Scientist: What part of the target does this binder cover?

Colleague: A patch that is partly greasy and partly basic. The target is a probable nicotinate-nucleotide adenylyltransferase from Alphaproteobacteria, a type of enzyme that works in NAD synthesis. The covered surface combines an exposed strand, helix faces carrying leucine, isoleucine and aromatic side chains, and loops rich in arginine and lysine. Everything here is computed: a model predicts each complex and how well its interface should bind, and nothing has been measured.

Scientist: These are the two chains. The binder is a 72-residue minibinder.

Target sequence: MKLGNKRTHLSRLSRHLRKQRIGLMGGSFNPAHTAHEEIAEVARKQAKLKEVWWLVSPQNPLKHDAQMMPFHERLQGAIRLTWNKPWLKVLDYEYQLQKAHCFPDNRASTVITLSYLRKQFPATSFVWIMGADNLVQFMRWQNAPKIARLVDICVMNRPEFTYKALASRSIAALGTRVSTYNLGSSPKRKWAYSFSTRNTLSATKIRQNKADE

Starting binder sequence: MEVERLFARLVRQPGVYHVMLLPDDERASVYVKSPGVPIEVEVPKGSASTDETSIEALRRALDEFERARRRR

Backbone model:
């Protein structure tokens, strides 16, 4: 199977990325906004990540969502927002996996994406970055315990979700809680919670504001 | 093939952080991140094949990158 990322800059950088720690941040980015950037920047600094990769989710072909912008527009917006940050890469990796029929029912799945990334970049240490809102729902993700075995997890605070996230039963699936300094090393199954993010901007509010203009 | 060859040439340009080629049913887009002016190329597919459209987008991105680099 030829993955689009074998034809991308990432394939050529694999030697450059040996023994490096790379943050992974998934989402629809519908649209990308400054809270996404803040999460990435704080995680990068606290976990000493070389880069952060935004994995923009592809379209779900079995579901119509009137508020979901086309993939191309979401990707373009994310690229434009992050243009001045060489450490932040916007990837169509999951779109390429979908085109290659790597997902059951053609729906993107974090555990499958991470499995391919680990196979393609075996010398790279990946840290999964997610907001506290995602932690609340983490046990509903396909094979969430395997995600925690594949990568360390950095949970970034969202002001409305601090209590819900730390009280979540999903924490049991994450492994050993450590400081952000200790993410990305062996052994795996480590997670950290960062309280440093305060931006409340959301994609829903941005779309609603544009509709009101 | 020619798409892969042109892509590799663009990725190897000095100062390039990231290159993305995104072809679809309506167009091919190329994005180049570098220290200078960002490069975004979009070529409508029309009646051409996906590969032909991608080749054109990559060629335009290479030309635009070379011109931007010479101006500095």
């Amino acid at each position: 199977m030829k993955l689009g990322n074998k034809r991308t800059h990432l394939s050529r950088l694999s030697r450059h990325l040996r023994k490096q720690r790379i943050g992974l941040m998934g989402g629809s980015f519908n649209p990308a906004h400054t809270a996404h950037e803040e999460i990435a920047e704080v995680a990068r600094k606290q976990a000493k990540l070389k880069e952060v990769w935004w994995l923009v989710s592809p379209q779900n072909p079995l579901k119509h969502d009137a508020q979901m912008m086309p993939f191309h527009e979401r990707l373009q917006g994310a690229i434009r927002l992050t243009w001045n940050k060489p450490w932040l890469k916007v990837l169509d990796y999951e779109y390429q996996l979908q085109k290659a029929h790597c997902f059951p029912d053609n729906r993107a799945s974090t555990v499958i994406t991470l499995s391919y990334l680990r196979k393609q970049f075996p010398a790279t240490s990946f840290v999964w970055i997610m907001g506290a809102d995602n932690l609340v729902q983490f046990m509903r993700w396909q094979n969430a315990p395997k995600i925690a075995r594949l990568v360390d997890i950095c949970v970034m605070n969202r002001p409305e979700f601090t209590y819900k996230a730390l009280a979540s039963r999903s924490i049991a699936a994450l492994g050993t809680r450590v400081s952000t300094y200790n993410l990305g090393s062996s052994p795996k199954r480590k997670w950290a919670y960062s309280f440093s993010t305060r931006n409340t901007l959301s994609a829903t509010k941005i779309r609603q504001n544009k509709a009101d203009e | 093939m020619e798409v892969e060859r042109l892509f590799a040439r663009l990725v190897r340009q000095p100062g390039v952080y990231h290159v993305m080629l995104l072809p679809d049913d309506e167009r091919a887009s190329v994005y180049v991140k570098s220290p200078g002016v960002p490069i975004e190329v979009e070529v409508p597919k029309g009646s051409a094949s996906t590969d032909e459209t991608s080749i054109e987008a990559l060629r335009r991105a290479l030309d635009e990158f070379e011109r931007a680099r010479r101006r500095r």

The first swap is R12Y, in the binder's helix 1. Does it reduce the binder's predicted affinity for the target?

Colleague: Yes, the prediction is that it reduces it. Binder R12 has no steady contact with the target to begin with, and the model can't place the Y12 candidate reliably. The contacts therefore don't explain the loss. The parent sequence keeps R12.

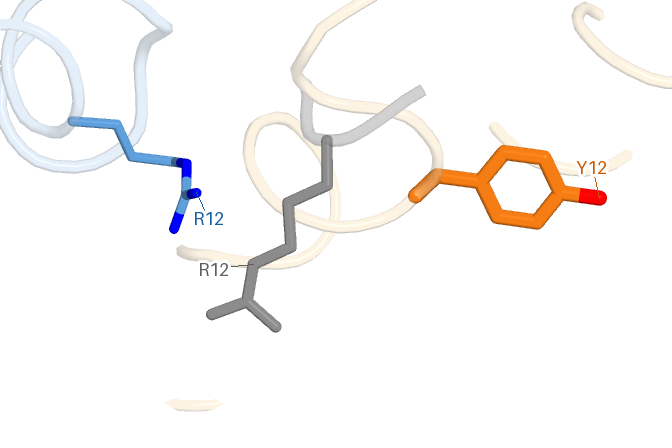
Close-up of R12Y laid onto the earlier design's pose, with the old side chain in gray, the new one in orange and target R12 in blue. Each close-up shows one of several predicted models, with close polar atoms joined by dashes; the discussion ignores those that don't recur across predictions.

Scientist: Next is E40R, on strand 3 of the binder. Does it make this a weaker binder of the target?

Colleague: Yes, weaker, by prediction. E40 lies against target R80 and forms a salt bridge with it. R40 reverses the charge, and its pose is too uncertain to read contacts from. The likely problem is two positive charges facing each other where there was an attractive pair. E40 stays.

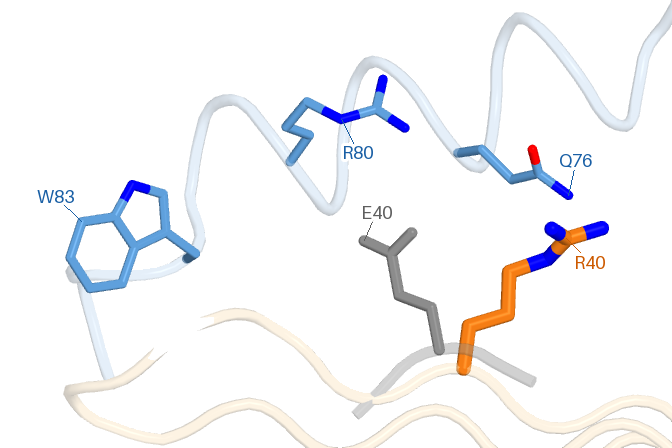
Close-up of E40R, with target Q76, R80 and W83.

Scientist: Now M20L, on strand 1. How would that change the binder's engagement with the target?

Colleague: It is predicted to strengthen engagement, by a plain margin. M20 rests on target L75, L91 and D92. L20 keeps L75 and D92 and trades L91 for I79. Both side chains are greasy and of similar size, so the contacts alone don't say why leucine does better. L20 goes into the parent sequence.

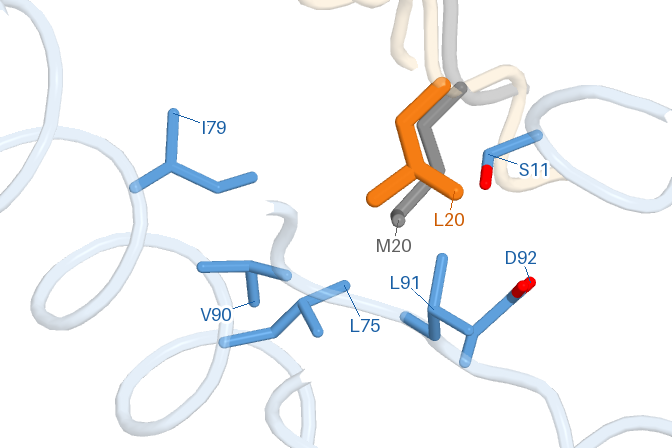
Close-up of M20L, with target S11, L75, I79, V90, L91 and D92.

Scientist: With L20 in place, take H18F, also on strand 1. Is that variant worth synthesizing if my goal is tighter predicted binding?

Colleague: No, it probably binds much worse. The H18 side chain hydrogen-bonds to the backbone of target V90 and sits against S11 and K89. The model has no dependable pose for F18. Phenylalanine is aromatic too, but its side chain can't form that hydrogen bond, which may be what costs so much. H18 stays.

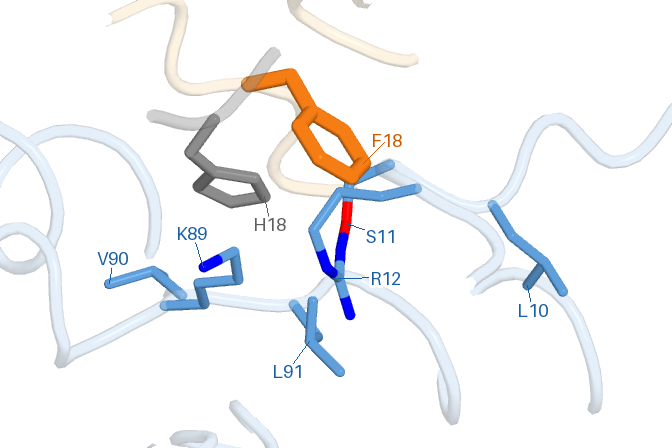
Close-up of H18F laid onto the earlier design's pose, with target L10, S11, R12, K89, V90 and L91.

Scientist: Back to position 20, with L20S. I need a binder predicted to be at least as good as the parent sequence. Does this one clear that bar?

Colleague: No, it is predicted to fall far short. L20 nestles against target L75, I79 and D92, while S20 leaves the model without a trustworthy pose. Serine is small and polar, so it probably can't fill the space leucine takes up beside L75 and I79. L20 remains.

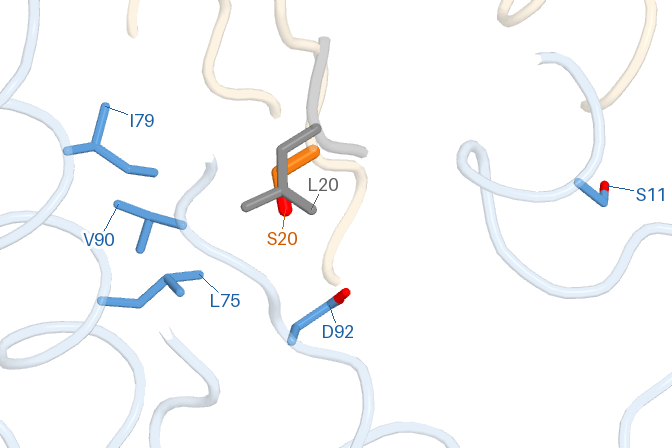
Close-up of L20S, with target S11, L75, I79, V90 and D92.

Scientist: Position 40 again, this time E40Q. Does it reduce the binder's predicted affinity for the target?

Colleague: Yes, it is expected to reduce it. Q40 gives up the salt bridge to target R80 and hydrogen-bonds to Q76 instead. Elsewhere, binder E4 picks up a contact with T8. Glutamine is close to glutamate in size but has no charge, so the lost charge pairing is the likely cost. The parent sequence keeps E40.

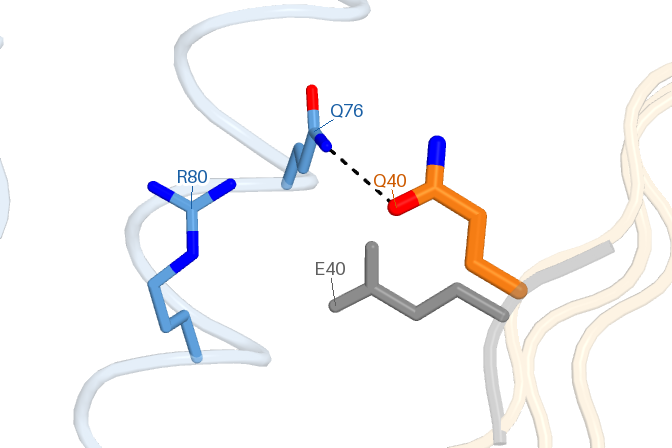
Close-up of E40Q, with target Q76 and R80.

Scientist: Y17L, on strand 1. Does it make this a weaker binder of the target?

Colleague: Yes, weaker, the model predicts. Y17 lies on target P86, and so does L17, so the listed contact survives and doesn't account for the drop. Leucine does lack tyrosine's ring and hydroxyl, and that may matter in ways the contacts miss. Y17 stays.

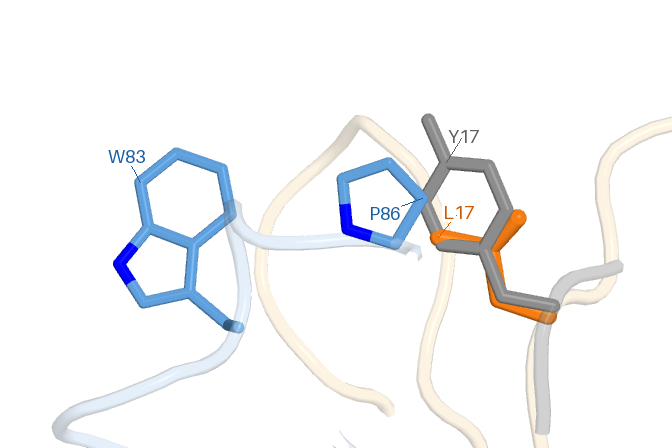
Close-up of Y17L, with target W83 and P86.

Scientist: L22Y, further along the same strand. How would it change the binder's engagement with the target?

Colleague: It is predicted to strengthen it, again plainly. L22 touches target F71, H72, L75 and Y95. Y22 keeps all four and adds D92. Binder D25 also gains a salt bridge with K99. A larger aromatic side chain plausibly suits a surface with aromatic neighbors. Y22 joins L20 in the parent sequence.

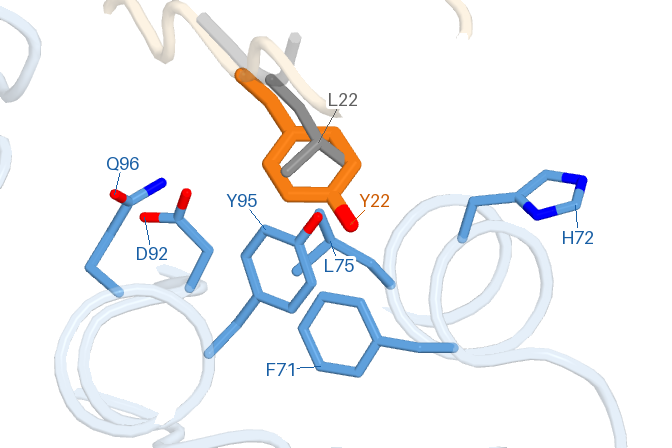
Close-up of L22Y, with target F71, H72, L75, D92, Y95 and Q96.

Scientist: On that background, A8E in helix 1. Is the variant worth synthesizing if my goal is tighter predicted binding?

Colleague: Probably not; predicted binding looks about unchanged. A8 only grazes target R12, whereas E8 lies against it and forms a salt bridge. At the same time, the salt bridge between binder D25 and target K99 disappears. One charge pair gained and another lost may roughly cancel. The swap isn't carried forward, so A8 stays.

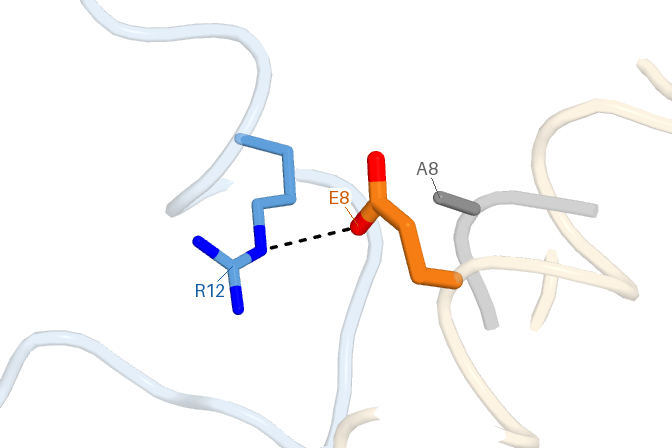
Close-up of A8E, with target R12.

Scientist: The next candidate has two swaps on strand 1, V19L and P23E. Is it predicted at least to match the parent sequence?

Colleague: Yes, and it is predicted to surpass it by a large margin. P23 has only slight contact with target R7, Y95 and Q96. E23 packs against R7 and forms a salt bridge with it, and its backbone hydrogen-bonds to Y95. Position 19 makes the same marginal contact with H9 before and after. The D25 bridge to K99 is absent here too, so the gain doesn't depend on it. An acid beside a basic residue is the likeliest source, but the swaps came together, so L19 can't be ruled out as a contributor. Both are carried forward.

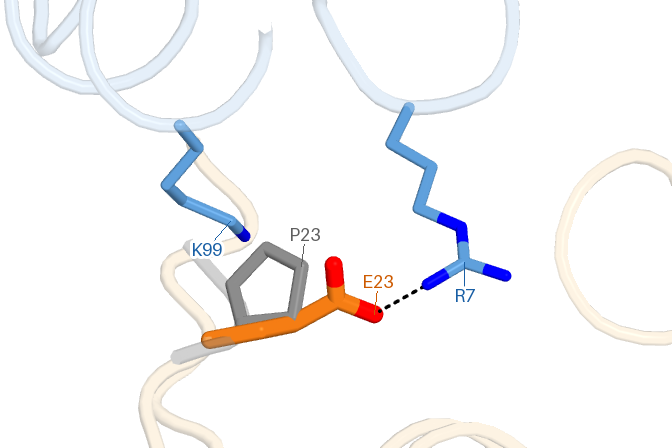
Close-up of P23E, with target R7 and K99.

Scientist: With L19, L20, Y22 and E23 all in place, consider F7Q in helix 1. Does it reduce the binder's predicted affinity for the target?

Colleague: Yes, sharply, according to the prediction. F7 covers target R7, T8 and H9, and for Q7 the model finds no pose it can stand behind. Glutamine is polar and has no aromatic ring, so it probably can't replace that broad greasy contact. F7 stays.

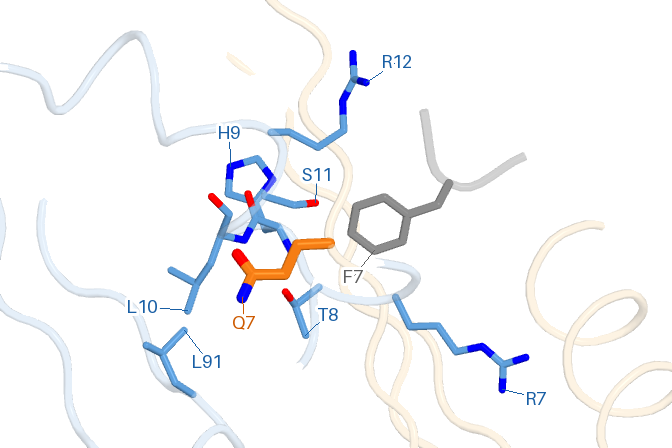
Close-up of F7Q laid onto the earlier design's pose, with target R7, T8, H9, L10, S11, R12 and L91.

Scientist: V11A, one turn further along that helix. Does it make this a weaker binder of the target?

Colleague: No, predicted binding is about unchanged. V11 rests on target H9 and R12, while A11 just brushes R12. The side chain shrinks and contact is lost, yet the prediction hardly moves, so V11 seems to contribute little. The parent sequence keeps it all the same.

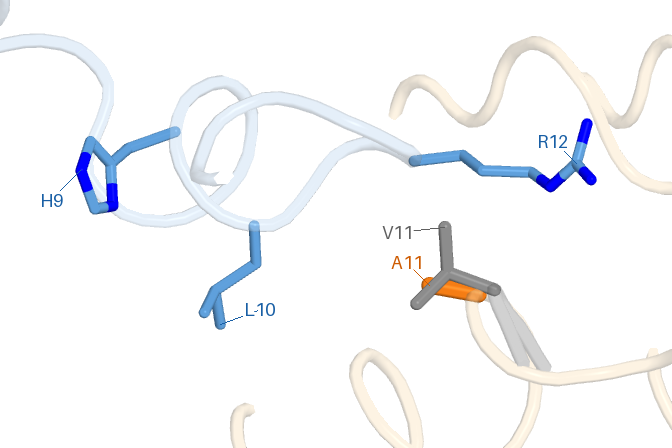
Close-up of V11A, with target H9, L10 and R12.

Scientist: Another pair: L21I on strand 1 and V32I on strand 2. How would they change the binder's engagement with the target?

Colleague: They are predicted to weaken it. L21 sits on target R7, but I21 loses that and only skims D92. V32 has a slight contact with W83, which I32 doesn't keep. Isoleucine is as greasy as leucine but branches closer to the backbone, which may pull it away from R7. The two swaps aren't separated, so neither can take the blame alone. L21 and V32 stay.

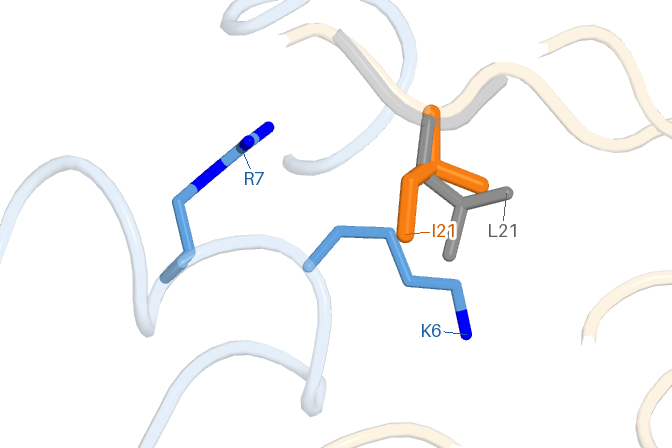
Close-up of L21I, with target K6 and R7.

Scientist: R27P on strand 2, together with D51K in helix 2. Is this variant worth synthesizing if my goal is tighter predicted binding?

Colleague: No, it probably binds far worse. R27 lies against target H72, and P27 has no steady contact. D51 forms a salt bridge with target R7, and K51 doesn't. The backbone hydrogen bond from E23 to Y95 goes as well, while K33 gains contact with I79. Placing a lysine near an arginine is one likely cost, but the pair can't be untangled. R27 and D51 stay.

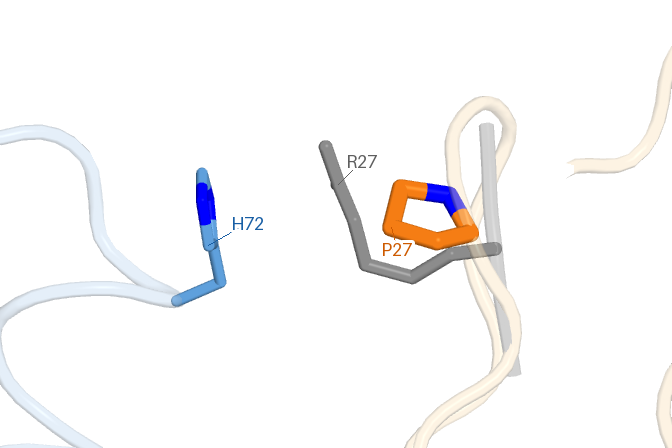
Close-up of R27P, with target H72.

Scientist: And F7S in helix 1 with E23D on strand 1. Is this candidate predicted to clear the parent sequence's bar?

Colleague: No, it is predicted to fall short. S7 loses the contacts F7 makes with target R7, T8 and H9. D23 keeps the backbone hydrogen bond to Y95, but its salt bridge moves from R7 to K99. V11 also loses H9, and Y17 loses its side-chain hydrogen bond to the backbone of W83. Serine is probably too small to cover what phenylalanine covers, though E23D may share in the loss. Neither swap is kept.

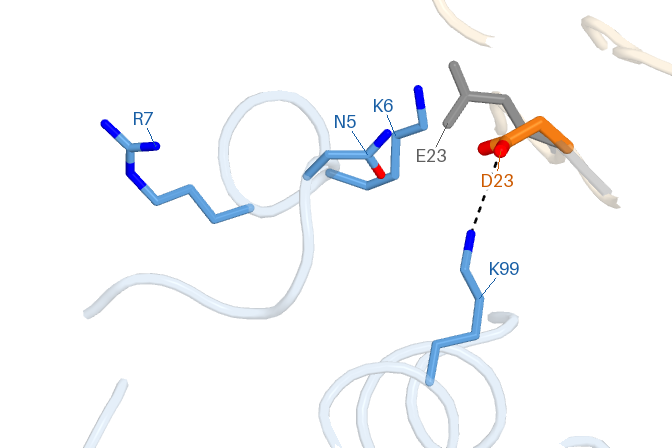
Close-up of E23D, with target N5, K6, R7 and K99.

Scientist: So which sequence stands at the end?

Colleague: The one with V19L, M20L, L22Y and P23E. It is predicted to bind far better than the starting binder, with a confidently modelled interface. Whether it binds in reality is unknown.

Final binder sequence: MEVERLFARLVRQPGVYHLLLYEDDERASVYVKSPGVPIEVEVPKGSASTDETSIEALRRALDEFERARRRR

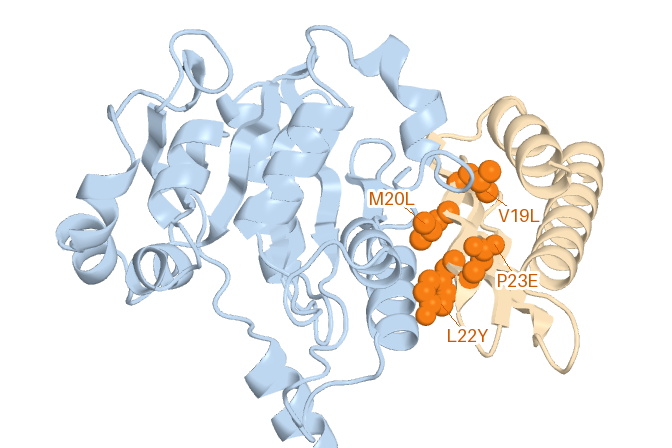
The whole final complex, with the target in pale blue, the binder in pale orange and the side chains that differ from the start as orange spheres.

Scientist: What does this target want from a binder?

Colleague: The predictions favor greasy side chains over its nonpolar patches and acids opposite R7 and R80. On strand 1, position 20 needs a greasy side chain near target L75: leucine does better than methionine, and serine does badly. Position 22 favors tyrosine over leucine among F71, H72, L75 and Y95. Position 18 favors histidine, which reaches the backbone of V90, and position 17 favors tyrosine over leucine, for reasons the contacts leave open.

In helix 1, position 7 wants a large aromatic over R7, T8 and H9. Glutamine fails there by itself; serine was seen only alongside E23D. Positions 8 and 11 look more forgiving, and an added acid facing R12 brings no predicted gain.

For charge, keep glutamate at 40 facing R80, since both the neutral and the positive replacement are predicted to be worse. Glutamate at 23 and aspartate at 51 both pair with target R7, and both look useful, though each was changed only alongside another swap. Avoid small or polar residues at positions 7 and 20, and avoid positive charge facing R80 and, less certainly, R7.